# Mutating a minibinder against flagellar FliJ

Target, the flagellar protein FliJ from Enterococcus: MRRLEEIQTEERQLYSKEEALDSEANQVRRIKETYDQHLYEAKHFFDAICYQFHKNEQGNVYRALFDEFSQKSRQVMNELEKDEEELRRQKRKLSNQLEDIGYEKRKLLAEEENKT

Starting binder, 75 residues: SNAEELLAKNRKFRSYQEEQIADLKAYVKKRKENDDDDDDDDIEKIIESIKEGEEAVEILEKIEELLEEIIEEEQ

Predicted structure:
Amino acid sequence: MRRLEEIQTEERQLYSKEEALDSEANQVRRIKETYDQHLYEAKHFFDAICYQFHKNEQGNVYRALFDEFSQKSRQVMNELEKDEEELRRQKRKLSNQLEDIGYEKRKLLAEEENKT
Amino acid sequence: SNAEELLAKNRKFRSYQEEQIADLKAYVKKRKENDDDDDDDDIEKIIESIKEGEEAVEILEKIEELLEEIIEEEQ
Repeated sequence: MRRLEEIQTEERQLYSKEEALDSEANQVRRIKETYDQHLYEAKHFFDAICYQFHKNEQGNVYRALFDEFSQKSRQVMNELEKDEEELRRQKRKLSNQLEDIGYEKRKLLAEEENKT
Repeated sequence: SNAEELLAKNRKFRSYQEEQIADLKAYVKKRKENDDDDDDDDIEKIIESIKEGEEAVEILEKIEELLEEIIEEEQ
């Protein structure tokens, strides 16, 4: 059975890690949301280019460039989504660890009360 | 002209994408400082996505060049 001081130290460390995970998750979410908005605006812009030059031989060049841009941008979005999902998994694991340390702390405090 | 308006919009959009890449790089740096275990695949995949984002900016630069050529031909 661990001492109260050791349990309290571990609990503080877990809460500090939780704060870091929350900060990282917020940062990823903000980057993802901003990037998604910019991609939405890009589609309207590319539609305008495609309409302007649809009868021009260069129209095929613009279309090819837009397709490549969309593919690369989708890769960025996919990795942001994967990273956000991983941070959620880490937060669930940390939440379980905080639950376990909380039960251990209550058990120790209850045992100390009974011994007097 | 329409081409001049599209060029201005493309330049603004390129600037936004460059800012997003800078934000991604700052995020990766922060992740490495907070997480001593940097051997996981998640960091490497994010770094690879930064390269994809940089290549996307290069595509916007190519579009900008094509629009500039059209504007020159209109003059």

The site runs along FliJ's helices, from an aromatic stretch around Phe45, Phe53, Tyr62 and Phe69 to an acidic patch formed by Glu24, Glu79, Asp83 and Glu86. The binder lays two helices against it. Everything said here about binding is estimated from modeled structures and has not been tested by experiment. Each trial mutates the parent sequence, the best binder so far, and is compared with it.

## 1. Asp38Glu

Q: Binder loop residue Asp38 has no steady contact with FliJ. What does Asp38Glu do?

A: Predicted binding is about the same, so the parent sequence stays. Glu38 also makes no lasting contact, which probably explains the tolerance, although some packing elsewhere is lost.

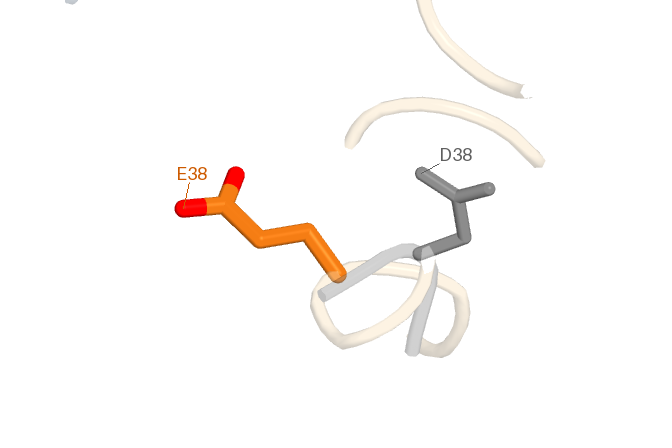
Asp38Glu, with the old side chain gray and the new one orange; target residues, blue in close-ups, are too distant to appear here. In every panel, a dashed line is a polar contact in that particular model; the text follows the consensus of the predictions, so the two can differ.

## 2. Ile46Ala

Q: Ile46, on the binder's second helix, rests against target Asp83. How does Ile46Ala fare?

A: It ranks far lower. The binder has no reliable modeled position, suggesting that isoleucine's bulk provides support that alanine's methyl group cannot.

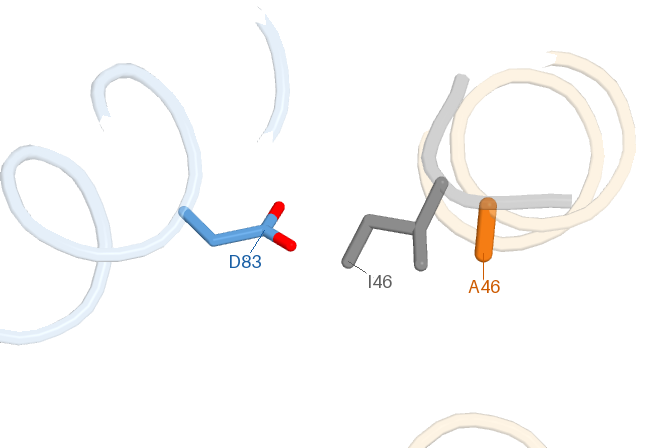
Ile46Ala beside target Asp83.

## 3. Leu24Gln

Q: Leu24, on the binder's first helix, touches target Ile31 and Leu80. What follows from Leu24Gln?

A: Predicted binding is much weaker, and no convincing complex emerges. A polar amide is probably costly to bury between these hydrophobic side chains.

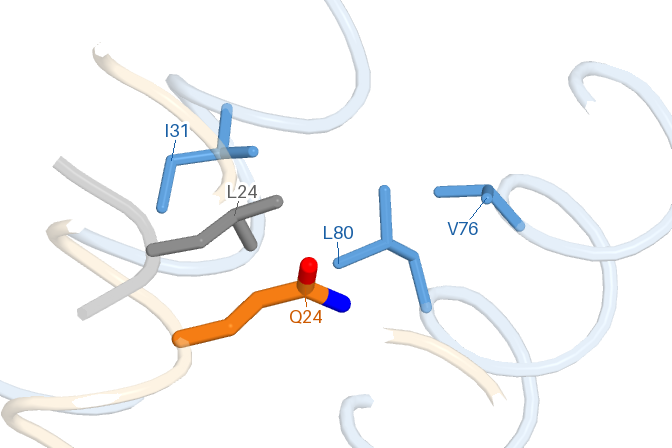
Leu24Gln with target Ile31, Val76 and Leu80.

## 4. Gln17Asn

Q: Gln17Asn shortens a first-helix side chain that leans on target Tyr35. Does that matter?

A: The ranking hardly moves, and the mutation is not kept. Asn17 meets target Phe69 instead, perhaps an even exchange.

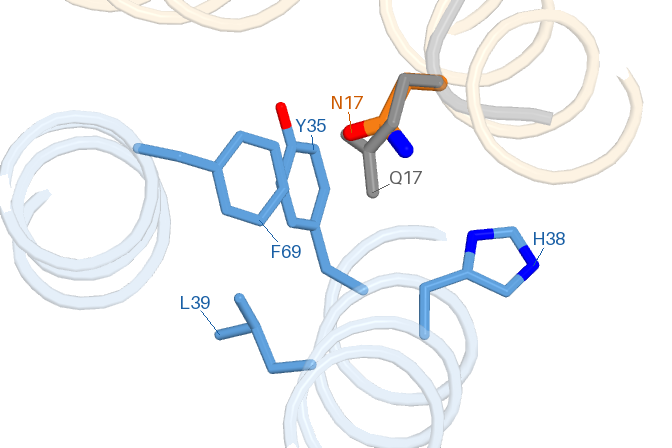
Gln17Asn among target Tyr35, His38, Leu39 and Phe69.

## 5. Arg31Lys

Q: The binder's first-helix Arg31 touches target Glu24 and forms a salt bridge with Asp83. What happens with Arg31Lys?

A: The variant is predicted to bind more weakly, and its placement is uncertain. Since the charge is preserved, arginine's reach and hydrogen-bonding geometry seem to matter too.

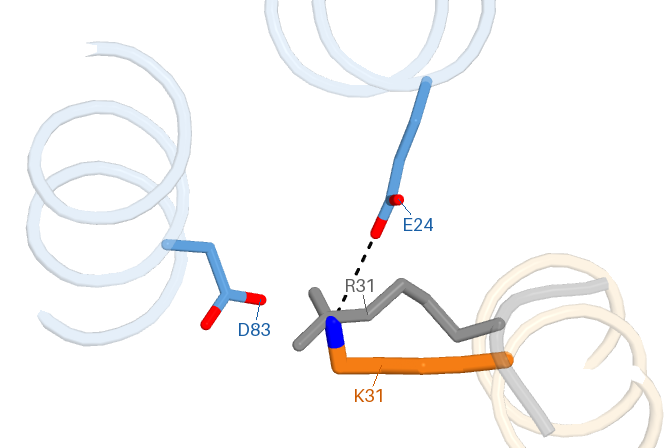
Arg31Lys with target Glu24 and Asp83.

## 6. Tyr27Trp

Q: Binder Tyr27, on the first helix, lies against target Glu24, Gln27 and Val28 and hydrogen-bonds to Asp83. How does Tyr27Trp compare?

A: It is computed to be strongly unfavorable, with no dependable binding arrangement. Tryptophan lacks the hydroxyl, and its wider ring may fit poorly.

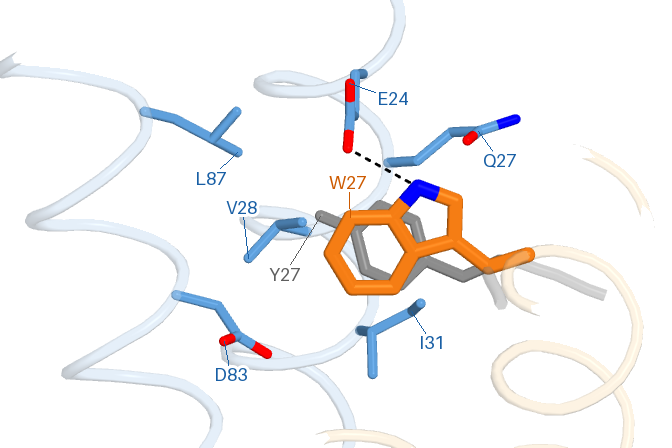
Tyr27Trp amid target Glu24, Gln27, Val28 and Asp83.

## 7. Leu6Val/Asp23Tyr

Q: On the binder's first helix, Leu6 contacts target Phe45, Ile49 and Gln52, while Asp23 contacts target Ile31. What does Leu6Val/Asp23Tyr do?

A: The pair ranks far lower and cannot be placed reliably. Valine may be too short or tyrosine too bulky, but neither is tested alone.

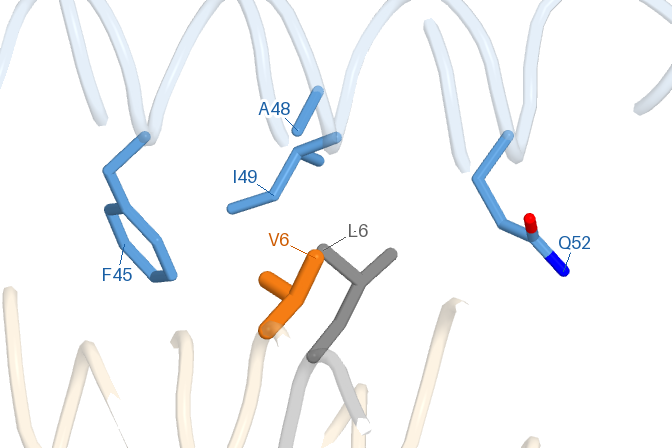
Leu6Val with target Phe45, Ala48, Ile49 and Gln52.

## 8. Ile46Ala/Leu60Pro

Q: Ile46Ala/Leu60Pro changes second-helix residues that touch target Asp83 and Phe69, respectively. What is the result?

A: Predicted binding is much weaker, without a well-defined complex. Proline could disrupt the helix, but Ile46Ala alone already causes a large drop, so proline's share is unknown.

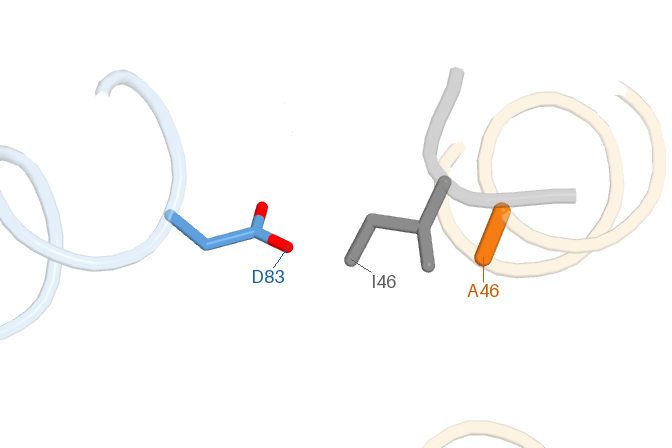
The pair's Ile46Ala mutation near target Asp83.

## 9. Arg31Glu/Glu52Asp

Q: Binder Arg31 forms a salt bridge with target Asp83, as second-helix Glu52 does with target Lys72. How does Arg31Glu/Glu52Asp fare?

A: It is predicted to bind far more weakly, and its contacts are unresolved. Glu31 plausibly repels the acidic patch, though shortening residue 52 may contribute.

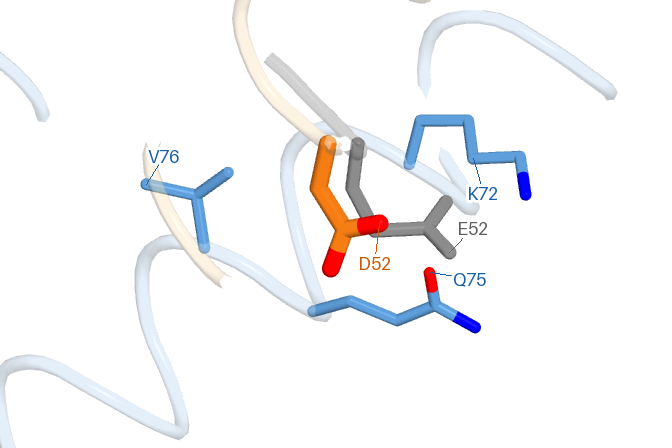
Glu52Asp with target Lys72, Gln75 and Val76.

## 10. Asp42Thr

Q: Asp42, on the binder's second helix, touches target Glu86 and sits near Asp83. What does Asp42Thr change?

A: Predicted binding is much stronger, and this becomes the parent sequence. Thr42 hydrogen-bonds to target Asp83 and nestles against both acids. The likely reason is that a neutral hydrogen-bond donor replaces a repelling negative charge.

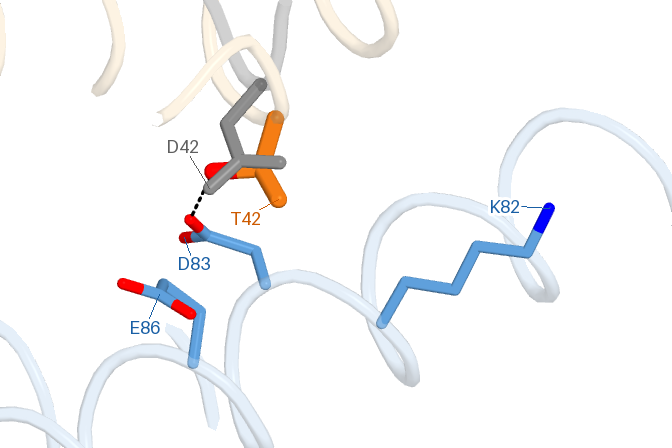
Asp42Thr with target Lys82, Asp83 and Glu86.

## 11. Lys45Tyr

Q: One turn along, binder Lys45 lies against target Glu79. What about Lys45Tyr?

A: The design ranks far lower and finds no clear position on FliJ. Losing a flexible, positive side chain beside the acidic patch may be responsible.

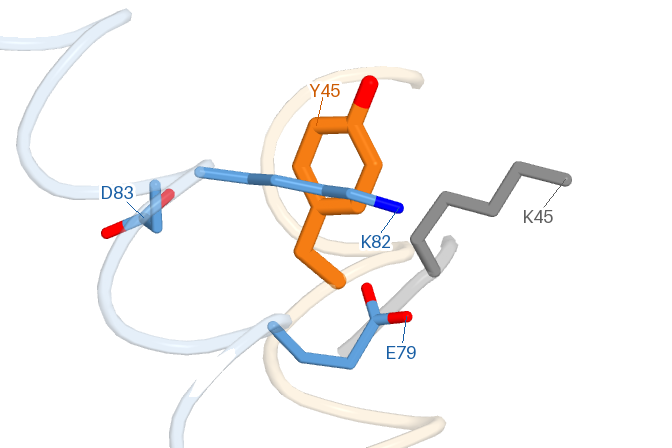
Lys45Tyr with target Glu79, Lys82 and Asp83.

## 12. Arg31Trp

Q: Binder Arg31 now forms salt bridges with target Glu24 and Asp83 and touches Leu87. How does Arg31Trp compare?

A: The mutation is computed to be highly unfavorable, leaving the binding geometry uncertain. Tryptophan cannot form salt bridges, and together with the lysine result this suggests a need for both arginine's charge and its shape.

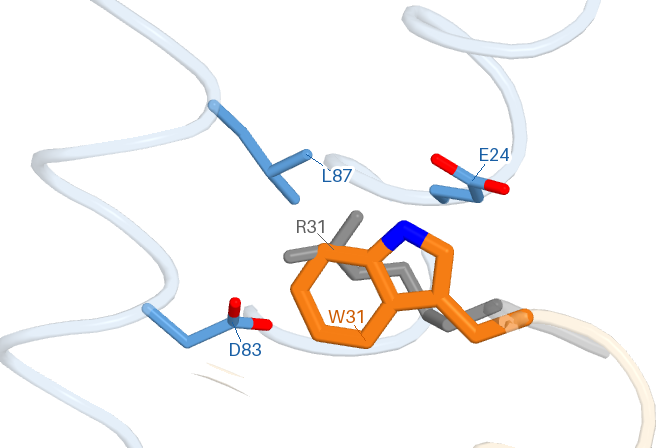
Arg31Trp, overlaid on the parent's pose, with target Glu24, Asp83 and Leu87.

## 13. Ile63Trp

Q: Ile63, on the binder's second helix, contacts target Phe46 and Leu65. What does Ile63Trp bring?

A: Much weaker binding is predicted. No trustworthy arrangement shows why, but the large indole may crowd a space suited to isoleucine.

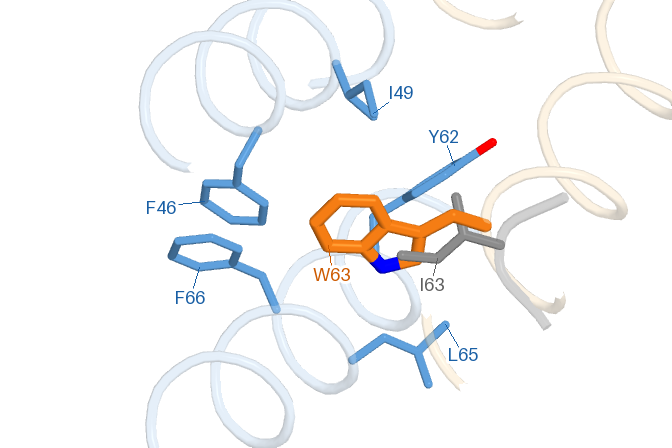
Ile63Trp among target Phe46, Ile49, Tyr62, Leu65 and Phe66.

## 14. Leu24Tyr

Q: Binder Leu24 still touches target Ile31 and Leu80. What happens with Leu24Tyr?

A: It ranks far lower. Tyr24 contacts target Val76 and Leu80 and hydrogen-bonds to Asp83, while binder Tyr27 loses its own bond to that acid. As with glutamine, a polar group seems ill suited here, even when it finds a partner.

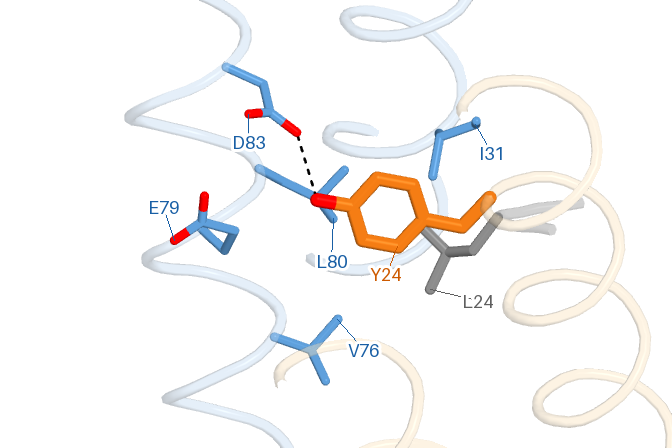
Leu24Tyr with target Ile31, Val76, Leu80 and Asp83.

## 15. Leu6Phe/Leu66Met

Q: Binder Leu6 touches target Phe45, Ile49 and Gln52, and second-helix Leu66 touches target Tyr62. How does Leu6Phe/Leu66Met fare?

A: The variant is predicted to bind more tightly, and both mutations join the parent sequence. Keeping the old contacts, Phe6 adds target Ala48 and Phe53, while Met66 adds target Gln58 and Val61. Fuller coverage of this largely hydrophobic surface probably helps, though neither mutation can be credited separately.

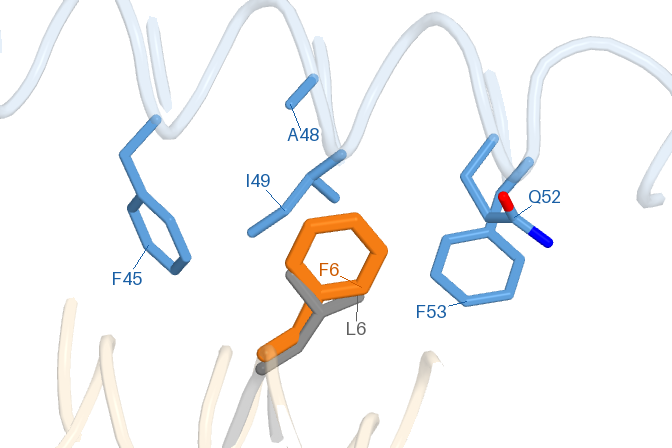
Leu6Phe with target Phe45, Ala48, Ile49, Gln52 and Phe53.

## 16. Gln20Asp

Q: Gln20, on the binder's first helix, rests on target Tyr35. What follows from Gln20Asp?

A: It is computed to be favorable and is carried forward. Asp20 keeps that contact and hydrogen-bonds to target His38, while binder Gln17 gives up its bond to that histidine and settles against target Tyr35. The carboxylate may be the better histidine partner.

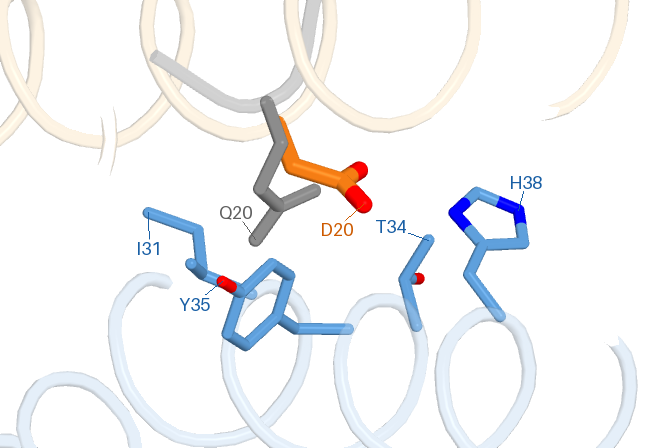
Gln20Asp with target Ile31, Thr34, Tyr35 and His38.

## 17. Leu60Met

Q: Binder Leu60 lies against target Phe46 and Phe69. Does Leu60Met make a difference?

A: Predicted binding is essentially unchanged, so leucine stays. Methionine reaches the same rings and appears to be a comparable hydrophobic filler.

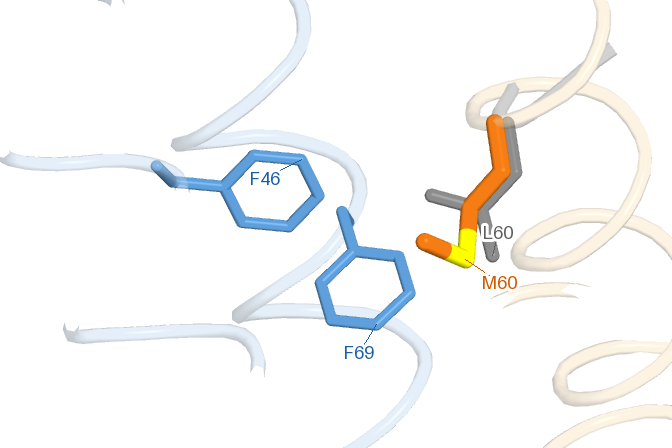
Leu60Met beside target Phe46 and Phe69.

## 18. Ala56Gln

Q: Ala56, on the binder's second helix, touches target Phe69. What does Ala56Gln do?

A: It ranks about level and is not adopted. Gln56 hydrogen-bonds to target Tyr35, Ser73 and the Phe69 backbone. However, binder Gln17 loses its hold on target Tyr35, so gains and losses may cancel.

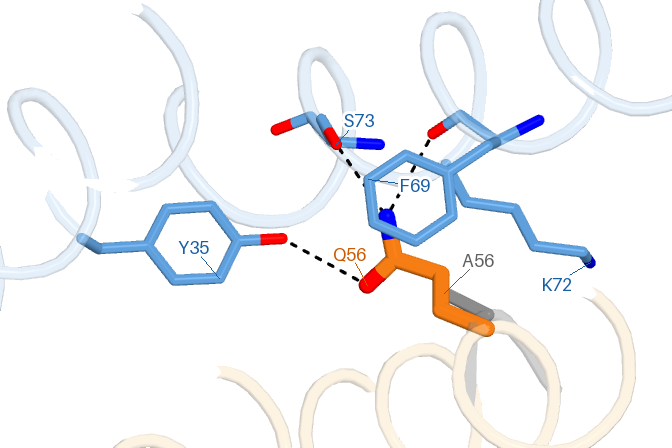
Ala56Gln with target Tyr35, Phe69, Lys72 and Ser73.

## 19. Ala56Met

Q: How does Ala56Met fare at that same contact with target Phe69?

A: Predicted binding holds steady, and alanine is retained. Met56 additionally touches target Lys72 and Ser73, but binder Gln17 again parts from target Tyr35, possibly offsetting the extra packing.

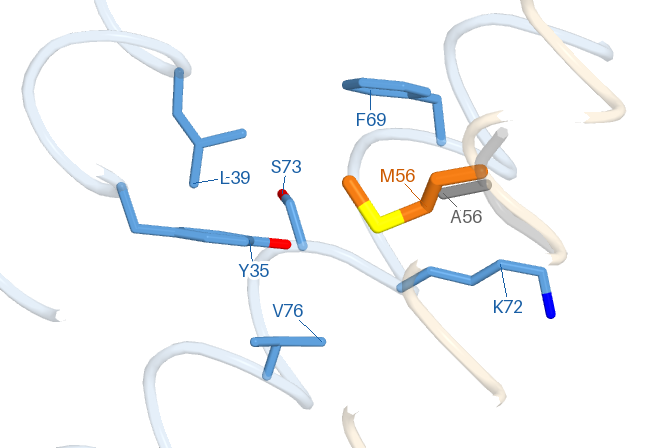
Ala56Met with target Tyr35, Phe69, Lys72 and Ser73.

## The final design

The best design carries Leu6Phe/Gln20Asp/Asp42Thr/Leu66Met and is predicted to bind far more tightly than the starting binder.

Final sequence: SNAEEFLAKNRKFRSYQEEDIADLKAYVKKRKENDDDDDDDTIEKIIESIKEGEEAVEILEKIEEMLEEIIEEEQ

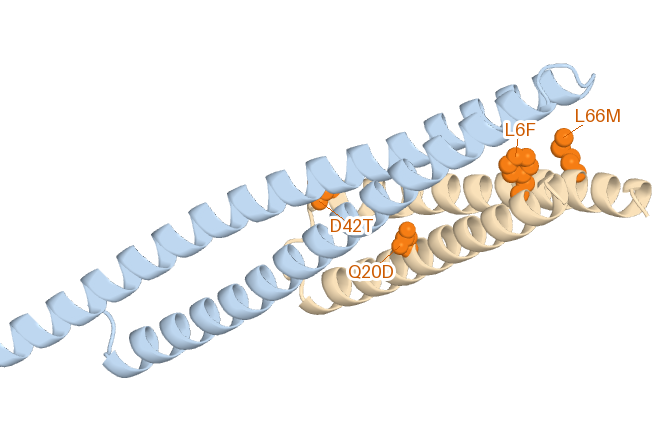
The final complex, with FliJ pale blue, the binder pale orange and side chains that differ from the start as orange spheres.

## What FliJ wants from a binder

Around target Asp83, the predictions favor hydrogen-bond donors and positive charge: binder Tyr27, Arg31 and Thr42, with Lys45 against target Glu79. Replacing the acid at binder position 42 gives the largest predicted gain, and even lysine falls short of arginine at 31. Nearby, aliphatic Leu24 and Ile46 appear to supply important packing from the binder.

Midway along the site, the models prefer binder Asp20 facing target His38. Binder position 60 accepts leucine or methionine, and 56 accommodates longer side chains without a net gain. At the aromatic end, binder Phe6 and Met66 are favored as a pair, with isoleucine preferred over tryptophan at 63.

The predictions argue against acids crowding target Asp83, polar groups at binder position 24, alanine at 46, tyrosine at 45, and tryptophan at 27, 31 or 63. A new contact is best judged together with whatever it displaces.